# Antibody recognition of a winged helix family transcriptional regulator

The target is a winged helix family transcriptional regulator from Clostridia, possibly a single domain of it.

Target sequence: MRLYVYKLVTTFLYNGVKEVNIVAENKVELGGVLVDFSARRVFVGGEEIRLMPQEFNLLMVLIKYHDCALSREKLLQLAWGYTYAGDTRTVDVHIQKLRQKLGLEKTIQTVFKLGYRLNADI

Starting antibody Fv, with heavy and light chains each numbered sequentially: VH: EVQLVESGGGLIQPGGSLRLSCAASGLTLSKYTMSWVRQAPGKGLEWVSVLRAIRGPSYAGSVKGRFTISRDNSKNTLYLQMNSLRAEDTAVYYCARTFGYAQMDVWGQGTTVTVSS VL: DIQMTQSPSSLSASVGDRVTITCRASQSIRKDLNWYQQKPGKAPKLLIYAASSLQSGVPSRFSGSGSGTDFTLTISSLQPEDFATYYCQQTYSSSPKTFGPGTKVDIK

Modelled complex:
């Protein structure tokens, strides 16, 4: 399955107007799952799936660090922020939601004793 | 290269049955919403049925109860079982992959169903 | 169900003309609208998705605009291969994903 690594979109000056198609270049495809970062919208097989803000933030972190195992603590810090005092079990609940809502049970892997990993090839 | 190939069309009498097939290559059907879209001679495009990647199937009102969409993951093939066929079901039937922002970006070339006495 | 209309139902144009086709939804569909081209005896071909995003491999003379209920497909300079029927499709509702009735573009 294809995973596009999105570059930071350079704003073009076009007759003094910024490039209008910036949104189309801020997306990632995971097989049949499209994630639009700028619009904060997710589509599965062309059907929009509503994510809660923290579910979306966690998904973004997993995509950014695709194929890397991240600990629950690291995921909490990256998706909730360094000042968040919550329980790491919050990560587990949100991973379960992502798997269920997006059909990513095989793609978002539990790595025993390490944490979670998004496998971009599944 | 992503490709969809329909088959199973033909001439059938009213009340008869046909099963259409859509064989896919270069994609895993179960990861996408797959649709059947038909076009009667000289007419526009009409959505018929959808099999969604996560949710169950859905049907146009005109075919509900008569048509069944399904897939066989081991053969990577989409099906449309059409029962109790009527003259108004005469059309070219396309299968299409839905992707991205719900666009149908891959289409087969279609298979023709003619329902006539 | 969301009803889609297209205007005009047909038009005649010459190579080089600027062609504008409109599509209207019976309720707001935000930007969830696609445009397809179909030539006789051929499958439809995707041109524009999400109202204004150009599909890969589609010439830049095609552009889409609009949101809410009113949408436009524009061909800036009509070419011989552009004589076809053009369909809009709303995708705001998950089912049905309704097509417009089509606009035929003929040689003048």
């Amino acid at each position: 399955m294809r995973l596009y690594v999105y570059k930071l979109v350079t704003t073009f000056l076009y007759n003094g107007v910024k490039e209008v198609n910036i949104v189309a270049e801020n997306k990632v495809e995971l097989g049949g799952v499209l994630v639009d970062f700028s619009a904060r919208r997710v589509f599965v097989g062309g059907e929009e799936i509503r994510l809660m803000p923290q579910e979306f933030n966690l998904l973004m972190v997993l995509i950014k660090y695709h194929d890397c195992a991240l600990s629950r603590e690291k995921l909490l810090q990256l998706a909730w922020g360094y000042t968040y005092a919550g329980d790491t079990r919050t990560v587990d609940v949100h991973i379960q939601k992502l798997r269920q809502k997006l059909g990513l049970e095989k793609t978002i892997q539990t790595v025993f004793k390490l944490g979670y990993r998004l496998n971009a090839d599944i | 290269e992503v490709q969809l190939v329909e088959s199973g069309g033909g001439l059938i009498q009213p009340g008869g049955s046909l099963r259409l097939s859509c064989a896919a290559s270069g994609l895993t059907l179960s990861k996408y919403t797959m649709s059947w879209v038909r076009q009667a001679p000289g007419k526009g495009l009409e959505w018929v049925s959808v099999l969604r990647a996560i949710r169950g199937p859905s049907y146009a009102g005109s075919v509900k109860g008569r048509f069944t969409i399904s897939r066989d993951n081991s053969k990577n093939t989409l099906y449309l079982q059409m029962n109790s066929l009527r003259a108004e079901d005469t059309a070219v039937y396309y299968c299409a992959r839905t992707f991205g922002y719900a666009q149908m970006d891959v289409w087969g070339q279609g298979t023709t169903v003619t329902v006539s006495s | 169900d969301i009803q889609m209309t297209q205007s005009p139902s047909s038009l005649s144009a010459s190579v080089g003309d600027r062609v504008t086709i409109t599509c209207r939804a019976s309720q707001s569909i935000r930007k969830d609208l696609n445009w397809y081209q179909q030539k006789p005896g051929k499958a439809p071909k995707l041109l524009i998705y999400a109202a204004s995003s150009l599909q890969s491999g589609v010439p830049s003379r095609f552009s889409g605009s609009g949101s809410g209920t009113d949408f436009t497909l524009t061909i800036s300079s009509l070419q011989p291969e552009d004589f076809a029927t053009y369909y809009c499709q709303q995708t705001y509702s998950s089912s049905p994903k309704t097509f417009g009735p089509g606009t035929k573009v003929d040689i003048k």

All structures and outcomes here come from computation, and none is an experimental measurement.

## Round 1

Heavy T33N, heavy R55Q and light P96S enter together. Heavy T33 hydrogen-bonds to the backbone of target G45, heavy R55 forms a salt bridge with target E47, and light P96 has no steady contact.

The combination is predicted to be neutral and is not kept. Heavy N33 retains the backbone-to-backbone bond and adds a hydrogen bond to target E47, perhaps offsetting the lost salt bridge.

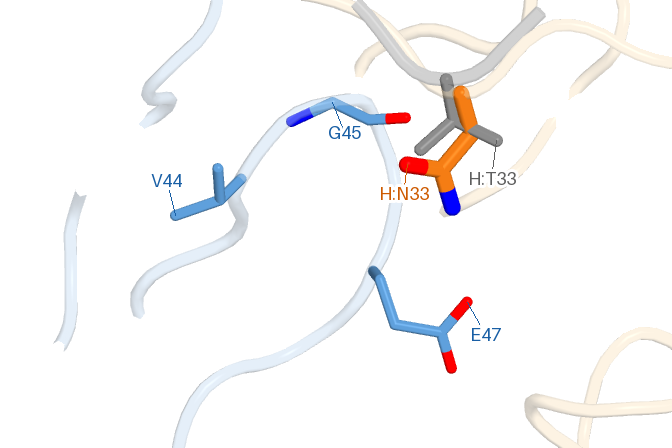
Heavy T33N near target V44, G45 and E47, with the old side chain gray, the new one orange and target residues blue. Each close-up shows one of several predicted models, with close polar atoms joined by dashes; the discussion ignores those that don't recur across predictions.

## Round 2

Heavy Y32L and A102L replace residues resting against target G32 and G46, respectively.

The pair is predicted to weaken binding and is dropped. No reliable pose emerges. Leucine may be too bulky for the close approach to target G46, but either mutation could be responsible.

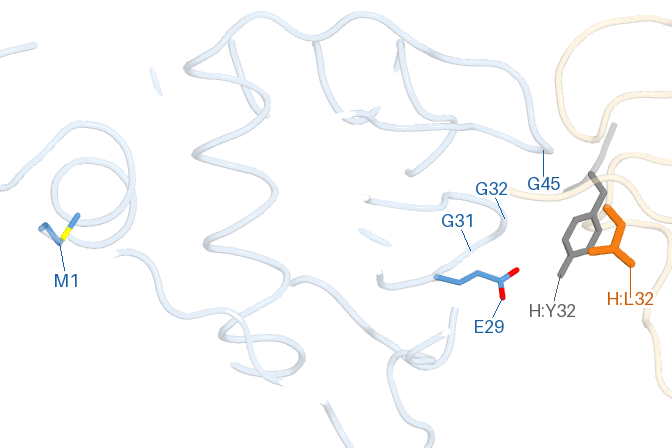
Heavy Y32L with target M1, E29, G31, G32 and G45.

## Round 3

Heavy K31N changes a CDR-H1 lysine that only grazes target G32, G45 and I122.

It is predicted to be tolerated, and the working design stays unchanged. The asparagine merely brushes target G45, suggesting a peripheral position, and a salt bridge appearing between heavy R52 and target E47 brings no evident gain.

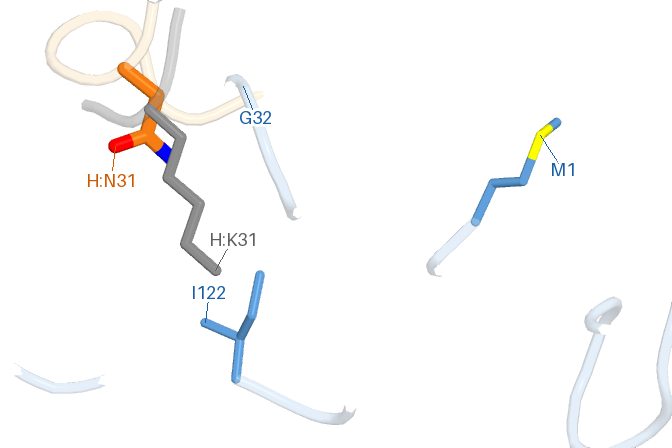
Heavy K31N with target M1, G32 and I122.

## Round 4

Heavy P57A alters a CDR-H2 residue without steady contact, while heavy A102G removes a CDR-H3 methyl group beside target G46.

Together they are predicted to strengthen binding, and both enter the working design. Heavy G102 makes a backbone-to-backbone hydrogen bond with target G46, heavy R52 forms a salt bridge with target E47, and heavy R55 meets target I49. Glycine may ease the backbone approach, although alanine makes the same bond in round 1, and heavy A57 could contribute indirectly.

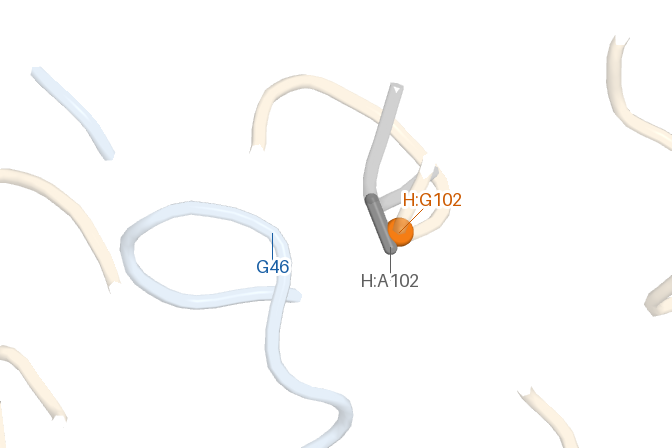
Heavy A102G beside target G46.

## Round 5

Heavy T33K, heavy R52Y and light S94H are combined. Heavy T33 bonds to target G45, while heavy R52 and light S94 engage target E47 through a salt bridge and a hydrogen bond, respectively.

This set is predicted to be severely damaging and is discarded. The model cannot place the antibody with confidence. Replacing two partners of the glutamate while enlarging heavy residue 33 plausibly disrupts this polar cluster.

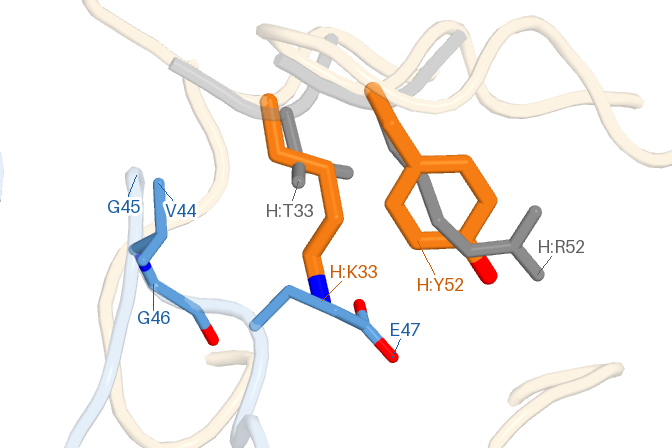
Heavy T33K and R52Y, laid onto the earlier pose, with target V44, G45, G46 and E47.

## Round 6

Heavy I54V shortens a side chain touching target V44 and L102. Heavy Y101F removes the hydroxyl from a tyrosine that lies against target L34, D36 and F43 and hydrogen-bonds to the aspartate.

The variant is predicted to be deleterious and is not adopted. Heavy V54 loses target L102, and heavy F101 contacts target K27, L34 and F43 but loses D36. Either loss could account for the decline.

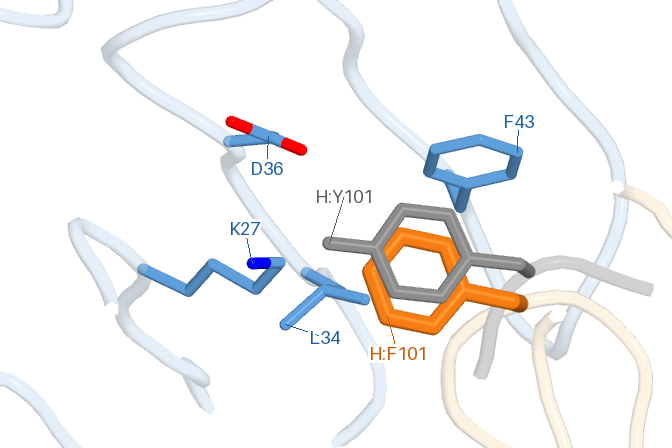
Heavy Y101F among target K27, L34, D36 and F43.

## Round 7

Heavy T33Y, heavy Y101W and light K97H replace, respectively, a bonding partner of target G45, the tyrosine bonded to target D36, and a lysine paired with target E47.

They are predicted to weaken binding greatly, so none is kept. With no dependable pose, crowding by the larger side chains and loss of the salt bridge remain only possible explanations.

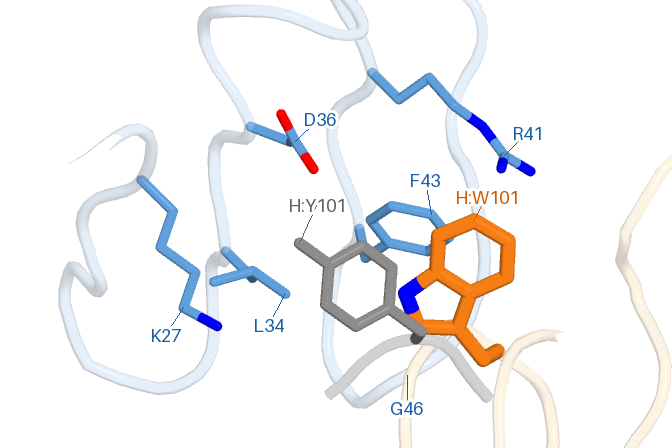
Heavy Y101W, laid onto the earlier pose, with target K27, L34, D36, R41, F43 and G46.

## Round 8

Heavy T33D and light S94T change residues that hydrogen-bond to target G45 and E47, respectively.

Predicted to be damaging, the pair is set aside. Heavy D33 keeps the backbone bond but brings a negative charge near target E47. Light T94 touches that glutamate without bonding, and light K97 loses its salt bridge to it. Repulsion and lost polar contacts probably both matter.

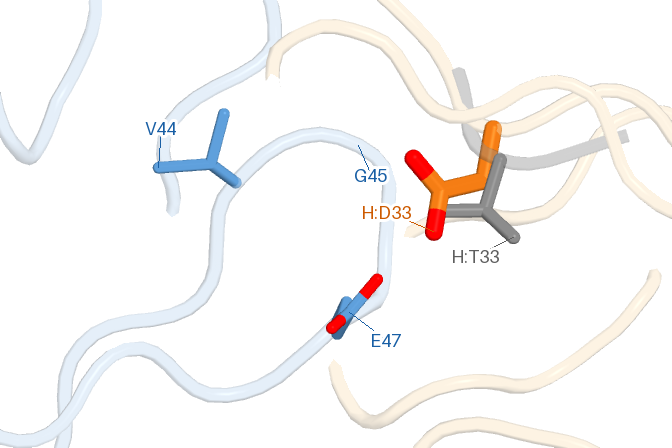
Heavy T33D near target V44, G45 and E47.

## Round 9

Heavy A53V and R55Q both fall in CDR-H2, where the alanine scarcely reaches target V44 and the arginine lies against target I49.

These mutations are predicted to be beneficial and are carried forward. Heavy V53 now sits against target V44, and heavy I54 gains target I49. Heavy Q55 makes only faint contact, and heavy R52 loses its salt bridge. Better hydrophobic packing is the likeliest reason, though neither mutation is tested alone.

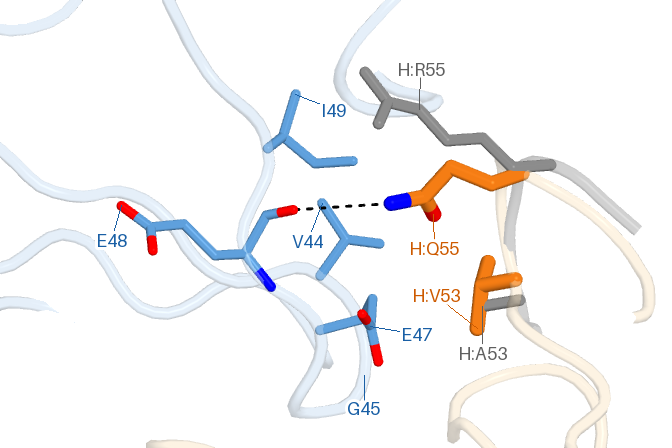
Heavy R55Q and A53V with target V44, G45, E47, E48 and I49.

## Round 10

Heavy T98S takes a methyl group from a CDR-H3 residue touching target G46.

This single mutation is predicted to be advantageous and joins the working design. The serine only skims target G45 and G46, while heavy Y32 gains contact with G45. A smaller side chain may let the two glycines settle closer to the antibody.

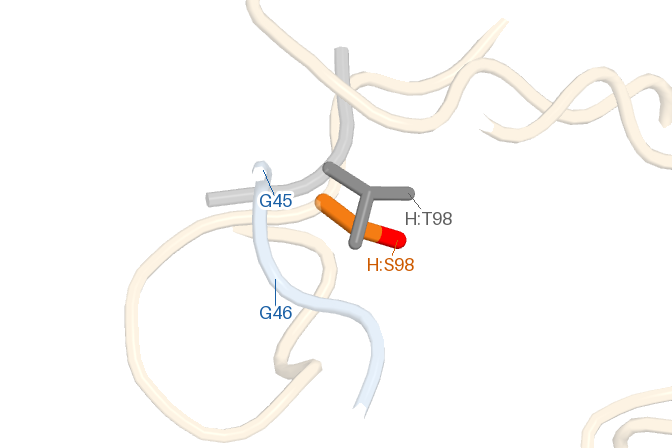
Heavy T98S beside target G45 and G46.

## Round 11

Heavy T33R accompanies heavy Y101F. The threonine bonds to target G45, and the tyrosine contacts target K27, L34, D36 and F43.

The two are predicted to be strongly deleterious and are dropped. Heavy R33 gains a salt bridge with target E47, but heavy F101 again loses the hydrogen bond to target D36, and heavy I54 leaves target I49. The new charge pair apparently cannot compensate, and arginine's bulk may itself be costly.

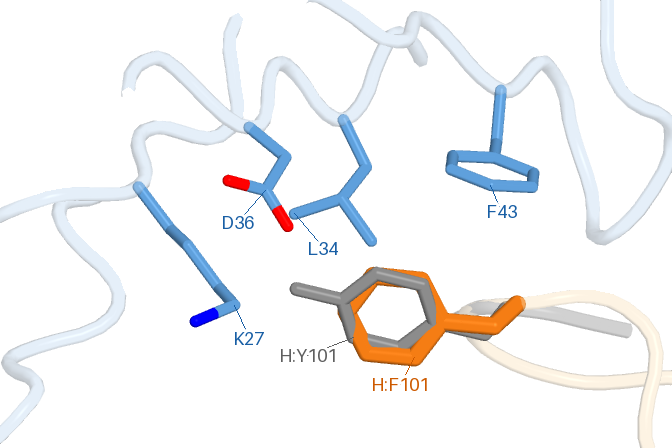
Heavy Y101F with target K27, L34, D36 and F43.

## Round 12

Heavy T33N, on its own, replaces the CDR-H1 threonine bonded to the backbone of target G45.

It is predicted to weaken binding, and threonine stays. Heavy N33 keeps the backbone-to-backbone bond and hydrogen-bonds to target E47, while heavy F99 gains target E29. Threonine's side-chain bond and the contact of heavy Y32 with target G45 disappear, but the contacts do not clearly explain the net loss.

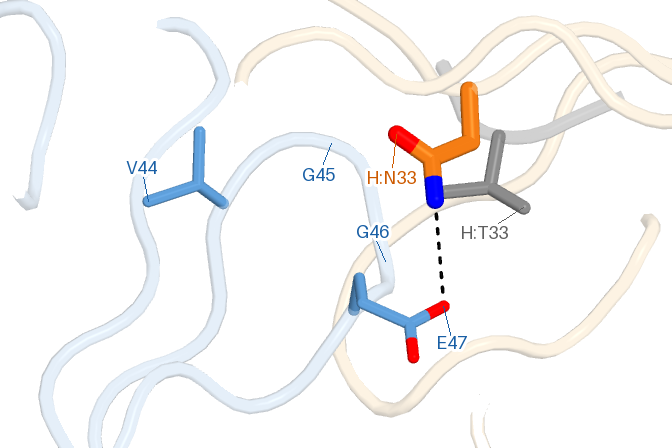
Heavy T33N with target V44, G45, G46 and E47.

## Round 13

Heavy G100L adds a side chain where glycine lightly touches target L34, F43 and G46. Light R30G removes an arginine that pairs with target E48 but lies near the positive target R41 and R50.

The net effect is predicted to be neutral, and neither is retained. Heavy L100 reaches target Y4, E29 and L34, while heavy Y101 loses packing against target D36. Light G30 sheds both attraction and repulsion, so gains and losses may cancel.

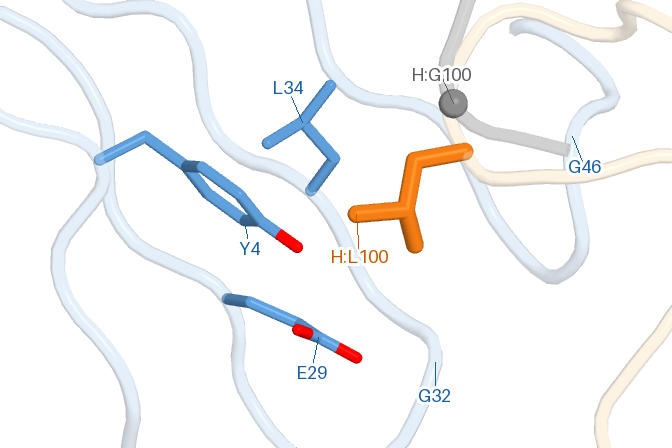
Heavy G100L with target Y4, E29, G32, L34 and G46.

## Round 14

Heavy Q55Y replaces a glutamine that now hydrogen-bonds to the backbone of target E48.

The mutation is predicted to be deleterious and is not kept. Tyrosine leans against target I49 but loses the bond. Like the earlier arginine, it suggests that touching this isoleucine from heavy position 55 is worth little.

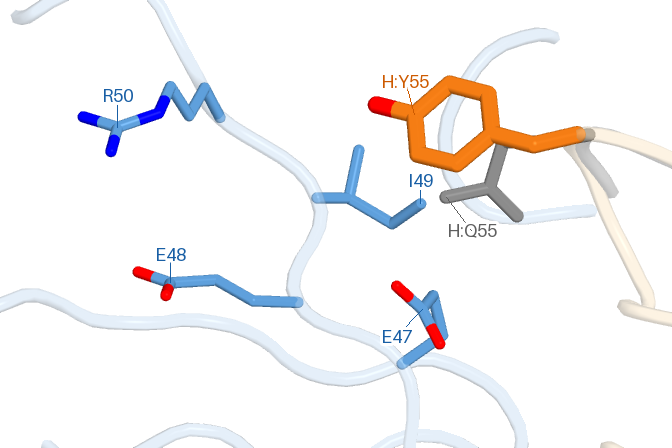
Heavy Q55Y with target E47, E48, I49 and R50.

## Round 15

Heavy T33N is combined with light Q55H and P96S. Heavy T33 bonds to target G45, and neither light residue has steady target contact.

The trio is predicted to strengthen binding and becomes the working design. Heavy N33 bonds to target G45 and E47, and heavy F99 gains target E29, much as in round 12. Light H55 and S96 still make no steady contact. Since asparagine alone fares worse, one or both presumably act indirectly, perhaps through loop shape or chain pairing.

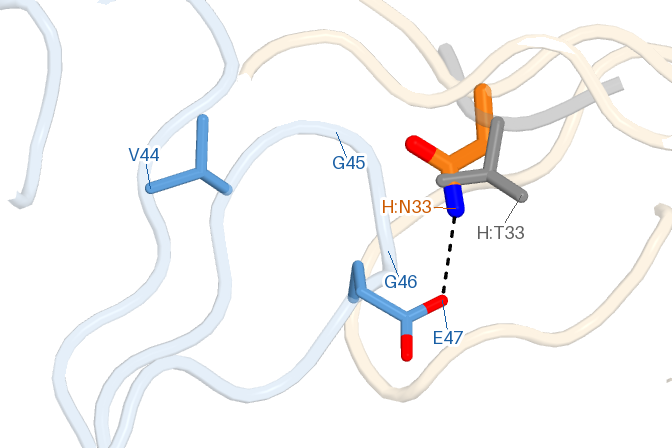
Heavy T33N beside target V44, G45, G46 and E47.

## What the target wants

The best design carries heavy T33N, A53V, R55Q, P57A, T98S and A102G with light Q55H and P96S. It has a confidently modelled interface and is predicted to bind far better than the start.

Final sequence: VH: EVQLVESGGGLIQPGGSLRLSCAASGLTLSKYNMSWVRQAPGKGLEWVSVLRVIQGASYAGSVKGRFTISRDNSKNTLYLQMNSLRAEDTAVYYCARSFGYGQMDVWGQGTTVTVSS VL: DIQMTQSPSSLSASVGDRVTITCRASQSIRKDLNWYQQKPGKAPKLLIYAASSLHSGVPSRFSGSGSGTDFTLTISSLQPEDFATYYCQQTYSSSSKTFGPGTKVDIK

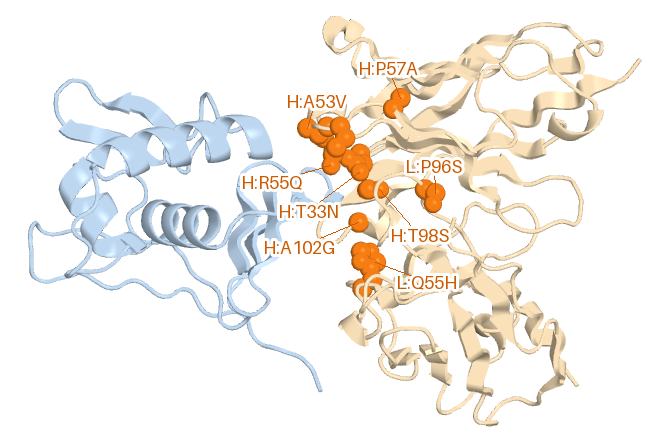
The final complex, with the target pale blue, the antibody pale orange and side chains that differ from the start as orange spheres.

The predictions favor a close fit around target G45 and G46, with backbone hydrogen bonds from heavy 33 and 102 and small residues at heavy 98 and 102. Heavy 33 suits threonine, or asparagine alongside the light-chain mutations.

They also favor aliphatic residues at heavy 53 and 54 against target V44 and I49, glutamine at heavy 55, and tyrosine at heavy 101, whose ring covers target L34 and F43 while its hydroxyl reaches D36. Target E47 is met by polar and positive partners, including light S94 and K97, and target R41 by light D32.

The changes to avoid are bulky or charged residues at heavy 33, replacement of heavy Y101, and loss of the light-chain bonds to target E47, although that evidence comes from combined mutations. An added contact alone does not ensure stronger predicted binding.